User: The target is the probable disease resistance protein At5g66890 from Durio zibethinus: MCTIGQAFKNGTNRILDIFPNLLEIDIDYCDDLVELTDGLCDLVQLMKLSITNCHKLRALPEGIGKLVNLKVLRLTSCTDLKTLPETIGSLSQLTVNISDFLSIINMPIQIGELHKVSKICMRGCSSCNLPSTIKKLQHLKDVICDEETAYQWYSFNCDLTNLKRCYSLSL

The starting minibinder is: SNFFADVVREAEETASKFSDEIKKLSGKDARELSALLNKHRDSLSKFKNATSQDSEQKNYLKIIKYRKEMVLLLRAIQQ

A model of the two together, with the target as the first chain:
Amino acid sequence: MCTIGQAFKNGTNRILDIFPNLLEIDIDYCDDLVELTDGLCDLVQLMKLSITNCHKLRALPEGIGKLVNLKVLRLTSCTDLKTLPETIGSLSQLTVNISDFLSIINMPIQIGELHKVSKICMRGCSSCNLPSTIKKLQHLKDVICDEETAYQWYSFNCDLTNLKRCYSLSL
Amino acid sequence: SNFFADVVREAEETASKFSDEIKKLSGKDARELSALLNKHRDSLSKFKNATSQDSEQKNYLKIIKYRKEMVLLLRAIQQ
């Protein structure tokens, strides 16, 4: 886990030279990971990217949109991650987006370009504002969110007719 | 919708619960928890009668805020 994370930070090495057939990446508890290099974005065959508990990670590379085969993006407990790159909208095959316990305050408007996305999780993103482009997500079926964001999702009811919402109410 | 009705039902249950808890208290504790309950009830009334989505959302968020403040205050009182 951390060995793969070290290959992605500060390096200019081609990751394909080390891992030529990599379809899934799971980076977990890489405590000193601040930024990922664009080398990650050369893994165009990648189908799943999961980054969890990387508490100093502040950004994804702008080239993330090159991962055109990516079906699952998971970002969980990356508590310094405050933005998602606008190029996320280029992930035309993305079906699952998990953005749990991040520090994002705005989803980028390009989220509305994810025409295949069926599931969005955003637990612990209680202050996040949803753009009006959410209404374009016609294949969206499942949303998991906090009670604080639940009204925003409810406000898209007329546009997202297949949507099932699940949020936790807590005292 | 189910969401609106669920919010109203749960907020009314919360108000009833804290009203009962206040009856067990006196002095400063009763006054402080009552003030929060009054704000929660006002927010619920404004949510139910809102004429815009902006007003409805604003008061929805206040219902959540005051419920959480009441929970924290009651826990501190019972410590």
């Amino acid at each position: 886990m951390c060995t793969i994370g070290q290959a992605f930070k500060n390096g200019t090495n081609r990751i394909l030279d080390i891992f030529p057939n990599l379809l899934e990446i799971d980076i977990d508890y890489c405590d000193d990971l601040v930024e990922l290099t664009d080398g990650l974005c050369d893994l165009v065959q990648l189908m799943k990217l999961s980054i969890t508990n990387c508490h100093k990670l502040r950004a994804l590379p702008e080239g993330i949109g090159k991962l055109v085969n990516l079906k699952v993006l998971r970002l969980t407990s990356c508590t310094d991650l405050k933005t998602l790159p606008e190029t996320i909208g280029s992930l035309s095959q993305l079906t699952v987006n998990i953005s749990d316990f991040l520090s994002i305050i705005n989803m980028p408007i390009q989220i509305g370009e994810l025409h295949k996305v069926s599931k969005i999780c955003m637990r612990g993103c209680s202050s996040c504002n949803l753009p009006s482009t959410i209404k374009k997500l016609q294949h969206l079926k499942d949303v998991i969110c906090d009670e604080e964001t639940a009204y925003q999702w409810y406000s898209f009811n007329c546009d997202l007719t297949n949507l099932k919402r699940c949020y936790s109410l807590s005292l | 919708s189910n969401f609106f009705a669920d919010v109203v039902r749960e907020a009314e249950e919360t108000a009833s619960k804290f009203s009962d808890e206040i009856k067990k208290l006196s002095g400063k504790d009763a006054r402080e928890l009552s003030a929060l309950l009054n704000k929660h009830r006002d927010s619920l009334s404004k949510f139910k009668n809102a004429t815009s989505q902006d007003s409805e959302q604003k008061n929805y968020l206040k219902i959540i805020k005051y419920r959480k403040e009441m929970v924290l205050l009651l826990r501190a009182i019972q410590q």

How does it sit?

Reply: Its first and third helices meet the end of the target chain. Binder Phe3 nestles among target Ala150, Tyr151, Tyr154 and Tyr167, while Glu10 touches Leu169. From the third helix, Glu56, Gln57 and Tyr60 gather around Tyr151, and Arg67 and Lys68 form salt bridges to an acidic patch, Glu147 and Glu148. Throughout, residues numbered above 100 are the target's, and the rest are the binder's. Every structure and every gain, loss or tie here is computed, not measured.

User: Take glutamine 53 to phenylalanine, glutamate 56 to arginine and lysine 68 to aspartate. Gln53 and Glu56 hydrogen-bond to Tyr151, and Lys68 pairs with the acidic patch.

Reply: Predicted affinity falls sharply, and no reliable pose emerges. Asp68 would probably repel the patch, though the other substitutions may contribute.

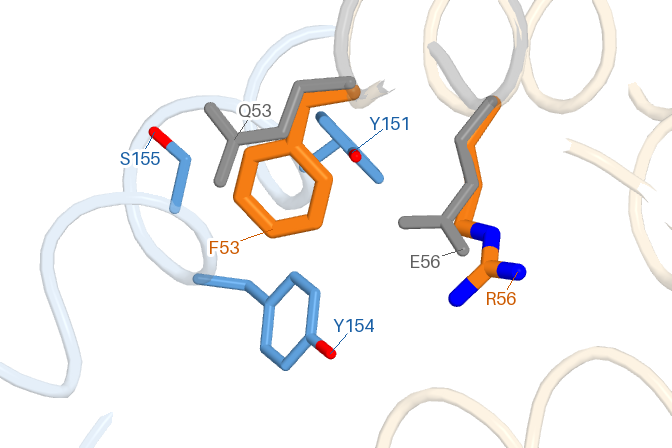
Glutamine 53 to phenylalanine and glutamate 56 to arginine, overlaid on the earlier pose near Tyr151, Tyr154 and Ser155, with old side chains gray, new ones orange and target residues blue. Each close-up shows one of several predicted models, with close polar atoms joined by dashes; the text follows the consensus of the predictions, so the two can differ.

User: What about aspartate 6 to tryptophan, alanine 35 to lysine and lysine 62 to aspartate? None has a steady target contact.

Reply: The modelled interaction gets stronger, making this the baseline. Trp6 lies against Arg165, Phe3 reaches Leu163, and Glu10 bonds with Arg165 and Tyr167, although Lys68 releases Glu147. Lys35 and Asp62 stay clear of the target. No single substitution can be credited.

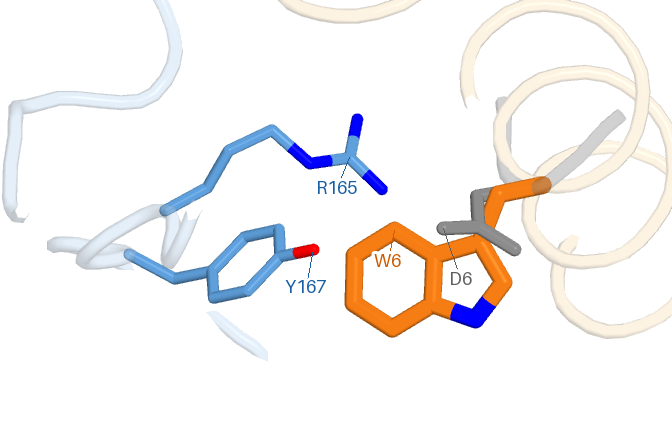
Aspartate 6 to tryptophan near Arg165 and Tyr167, with the old binder overlaid on the new pose.

User: And phenylalanine 3 to tyrosine, phenylalanine 18 to arginine and glutamine 57 to arginine? Phe3 fills its largely hydrophobic pocket, Phe18 touches Leu171, and Gln57 touches Tyr151.

Reply: This scores far below the baseline, with no dependable placement. Adding polarity at two greasy contacts may be the cost.

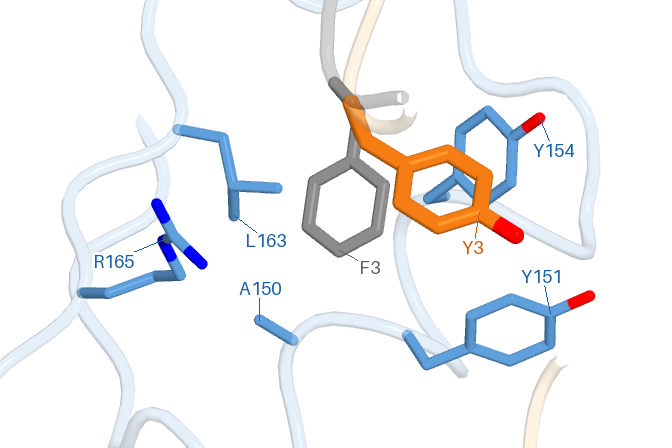
Phenylalanine 3 to tyrosine, overlaid on the earlier pose among Ala150, Tyr151, Tyr154, Leu163 and Arg165.

User: Suppose we take tryptophan 6 to aspartate and serine 19 to glutamate. Trp6 leans on Arg165, while Ser19 has no lasting contact.

Reply: Predicted affinity rises, and this becomes the baseline, keeping Lys35 and Asp62. The restored Asp6 only grazes Arg165, which Phe3 now reaches, and Glu19 stays off the target. The tryptophan thus seems dispensable. Extra negative charge may suit Arg165, but the contacts give no clear explanation.

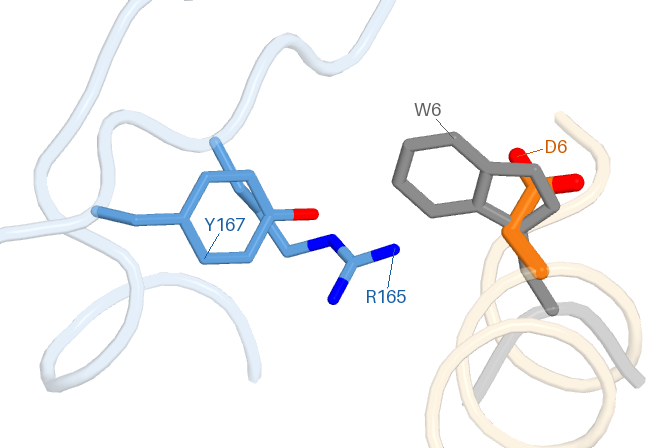
Tryptophan 6 to aspartate beside Arg165 and Tyr167.

User: How about phenylalanine 3 to isoleucine, valine 7 to tyrosine and glutamine 57 to tyrosine? Phe3 occupies the pocket, Val7 brushes Arg165, and Gln57 meets Tyr151.

Reply: The modelled interaction gets much weaker. The binder shifts: Ile3 touches only Tyr154 and Asn157, Tyr7 meets Tyr167, and Tyr57 stays on Tyr151. Arg67 and Lys68 lose hydrogen bonds to the target's tail. Isoleucine may fill the pocket less well than a flat ring.

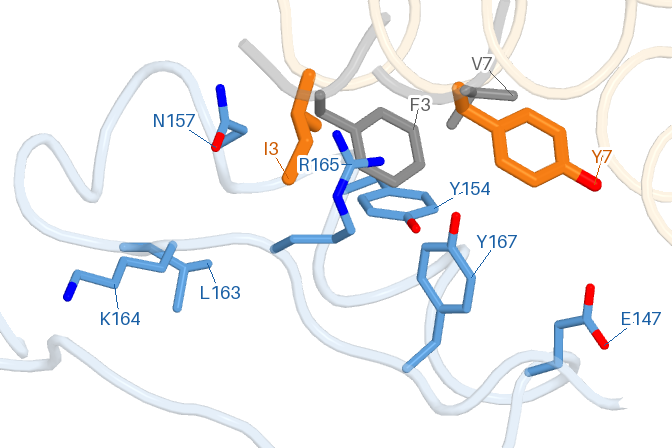
Phenylalanine 3 to isoleucine and valine 7 to tyrosine, with Glu147, Tyr154, Asn157, Leu163, Lys164, Arg165 and Tyr167.

User: Consider valine 7 to leucine and arginine 75 to tyrosine. Val7 skims Arg165, and Arg75 skims Leu169 and Ser170.

Reply: Predicted affinity decreases. Leu7 still hardly reaches Arg165, and Tyr75 has no steady partner. Such small contact changes leave the drop largely unexplained.

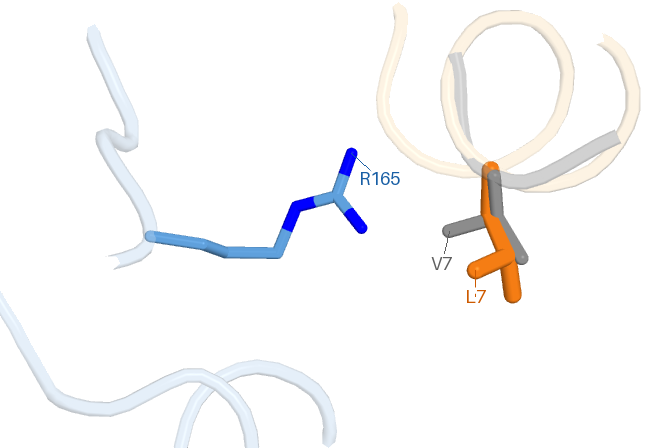
Valine 7 to leucine beside Arg165.

User: What of valine 7 to aspartate and leucine 61 to histidine? Val7 is at the edge of Arg165, and Leu61 rests against Glu148.

Reply: The pair is predicted to be very harmful, leaving the binding mode uncertain. Both replace hydrophobic side chains with polar ones, which might disturb the interface or the binder's own packing.

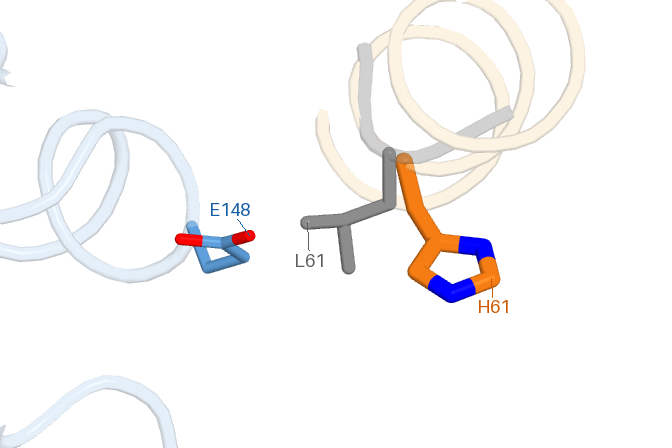
Leucine 61 to histidine near Glu148, overlaid on the earlier pose.

User: And isoleucine 64 to lysine with leucine 74 to isoleucine? Ile64 presses against Glu147, and Leu74 brushes Leu171.

Reply: Predicted affinity falls steeply, and no trustworthy pose results. Despite the nearby acids, position 64 may need compact nonpolar bulk more than charge, though Ile74 could share the blame.

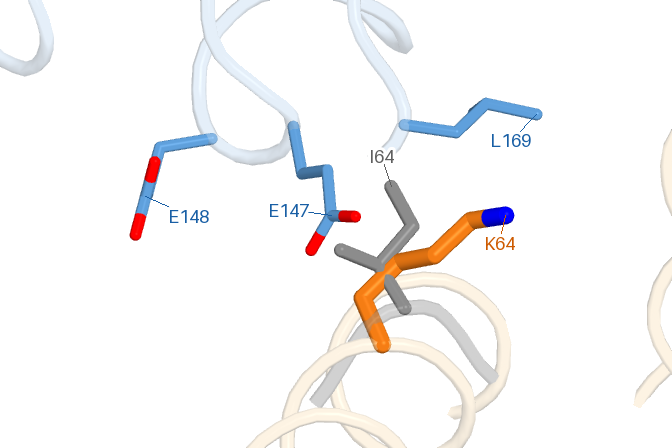
Isoleucine 64 to lysine, with Glu147, Glu148 and Leu169.

User: Take phenylalanine 18 to glycine and glutamate 56 to tyrosine. Phe18 contacts Leu171, and Glu56 hydrogen-bonds to Tyr151.

Reply: The design scores well below the baseline. Gly18 scarcely reaches Leu171, and Tyr56 touches Tyr151 without the hydrogen bond, although Gln53 gains one. Either loss could matter, and glycine may also loosen the helix.

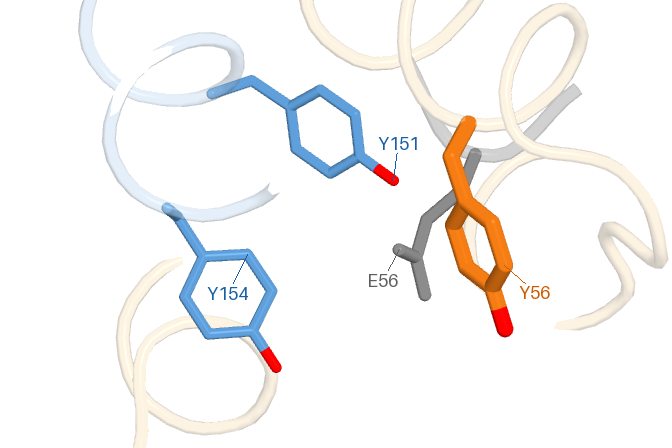
Glutamate 56 to tyrosine near Tyr151 and Tyr154.

User: What happens with phenylalanine 3 to tyrosine and phenylalanine 18 to tryptophan? The old rings sit in the pocket and against Leu171, respectively.

Reply: The modelled interaction gets far weaker, with no settled pose. Aromatic character alone appears insufficient. Both designs with Tyr3 suggest an unwelcome hydroxyl, but both also replace Phe18.

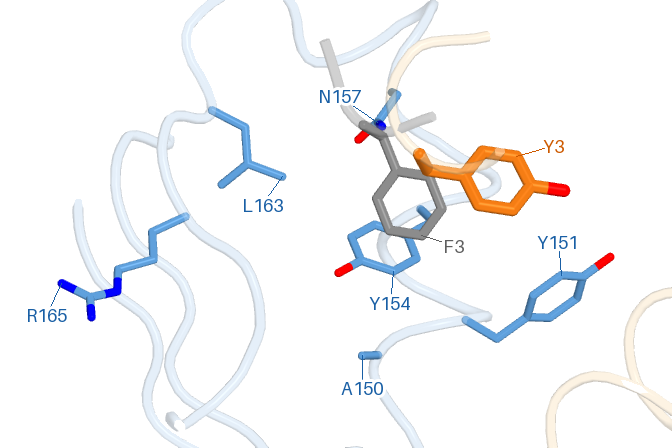
Phenylalanine 3 to tyrosine, with Ala150, Tyr151, Tyr154, Asn157, Leu163 and Arg165.

User: How about glutamine 57 to glutamate, arginine 67 to lysine and glutamate 69 to lysine? Gln57 touches Tyr151, Arg67 bonds with Glu147 and the Leu169 backbone, and Glu69 has no steady partner.

Reply: Predicted affinity decreases greatly. Glu57 keeps Tyr151, Lys69 stays free, and Lys67 keeps Glu147 but switches to the Ser170 backbone. Phe3 loses Leu163 and Arg165, and Glu10 loses its salt bridge, so the cost may lie in how the first helix sits.

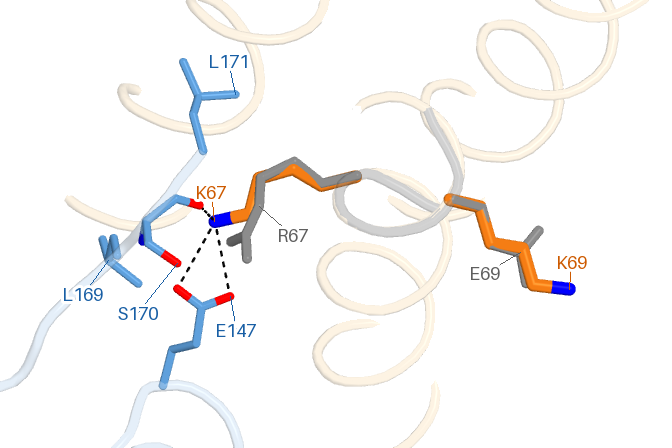
Arginine 67 to lysine and glutamate 69 to lysine, with Glu147, Leu169, Ser170 and Leu171, and the old binder overlaid on the new pose.

User: Consider glutamine 53 to lysine, leucine 61 to isoleucine and arginine 75 to tryptophan. Gln53 grazes Tyr151 and Ser155, Leu61 rests on Glu148, and Arg75 skims Leu169 and Ser170.

Reply: Together they are predicted to be harmful. Position 53 gains a backbone hydrogen bond to Tyr151, but Ile61 hardly meets Glu148, and Trp75 holds no contact. The lost packing may outweigh the new bond.

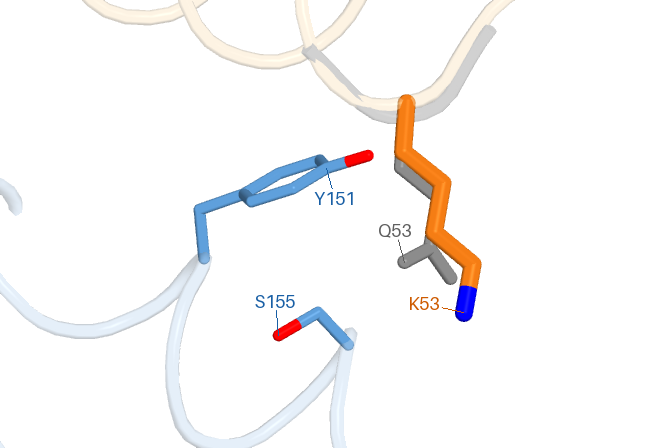
Glutamine 53 to lysine near Tyr151 and Ser155.

User: And glutamate 10 to aspartate, lysine 17 to threonine and isoleucine 64 to valine? Glu10 bonds with Arg165 and Tyr167, Lys17 touches Leu171, and Ile64 touches Glu147.

Reply: Predicted affinity is essentially unchanged, so the baseline stays. Asp10 keeps both bonds, Val64 keeps Glu147, and Thr17 only brushes Leu171. Leu61 slips off Glu148, while Gln53 gains contact with Tyr151. Preserving the chemistry at positions 10 and 64 probably makes shorter side chains tolerable.

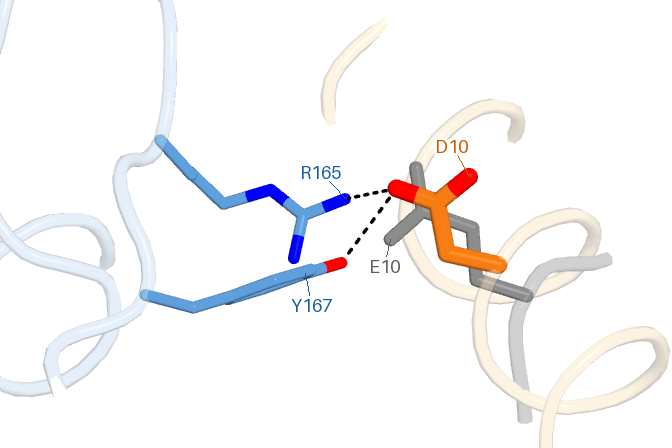
Glutamate 10 to aspartate beside Arg165 and Tyr167.

User: What about aspartate 6 to tyrosine and glutamate 56 to lysine? Asp6 grazes Arg165, and Glu56 hydrogen-bonds to Tyr151.

Reply: This scores far below the baseline. Tyr6 hardly contacts Arg165, and Lys56 lies against Tyr151 without the hydrogen bond. As with arginine and tyrosine at 56, losing the carboxylate is a plausible cause, though it is never isolated.

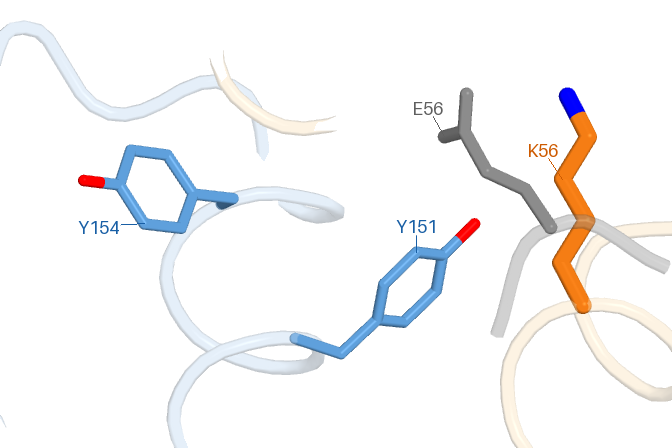
Glutamate 56 to lysine near Tyr151 and Tyr154.

User: Take aspartate 6 to lysine, lysine 68 to arginine and leucine 74 to valine. Asp6 grazes Arg165, Lys68 engages Glu148, Ser168 and Leu169, and Leu74 brushes Leu171.

Reply: The modelled interaction gets weaker. Arg68 bridges both acids but drops the Ser168 hydrogen bond, and Val74 settles against Leu171 as Lys17 leaves it. Lys6 sits close to Arg165, and that repulsion may outweigh the gains.

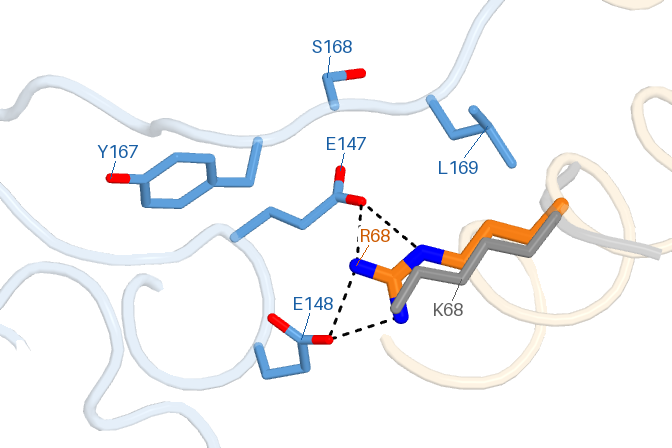
Lysine 68 to arginine, with Glu147, Glu148, Tyr167, Ser168 and Leu169.

User: Which design is best overall?

Reply: The baseline carrying alanine 35 to lysine, lysine 62 to aspartate and serine 19 to glutamate: SNFFADVVREAEETASKFEDEIKKLSGKDARELSKLLNKHRDSLSKFKNATSQDSEQKNYLDIIKYRKEMVLLLRAIQQ

Its predicted affinity is far above the start's, and its interface is confidently modelled. None of these substitutions steadily touches the target, so their effect is presumably indirect.

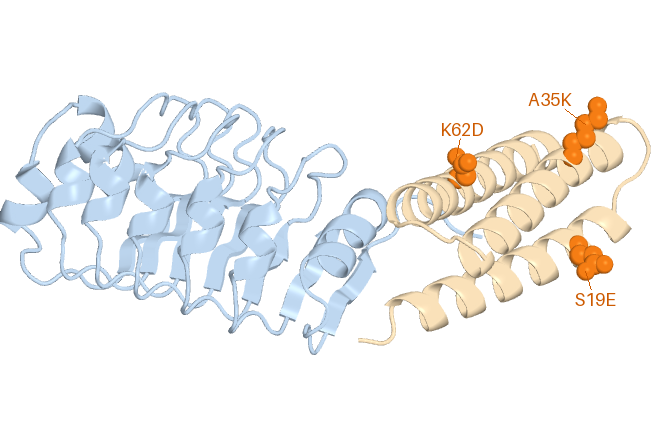
The final complex, with the target pale blue, the binder pale orange and side chains that differ from the start as orange spheres.

User: What does this target want from a binder?

Reply: The predictions favor phenylalanine at 3 for the pocket by Tyr151 and Tyr154, and at 18 against Leu171. They favor acids at 10, for Arg165 and Tyr167, and at 56, for Tyr151, with Gln57 and Tyr60 alongside. The acidic patch suits Leu61 and a compact hydrophobic residue at 64, followed by Arg67 and Lys68, which also hydrogen-bond to the tail that Val71 and Leu72 cover.

They argue against replacing either phenylalanine or Glu56, and against positive charge at 6, negative charge at 68, polar residues at 61 or 64, and aromatics at 75. Since the substitutions always come in groups, each preference remains an inference.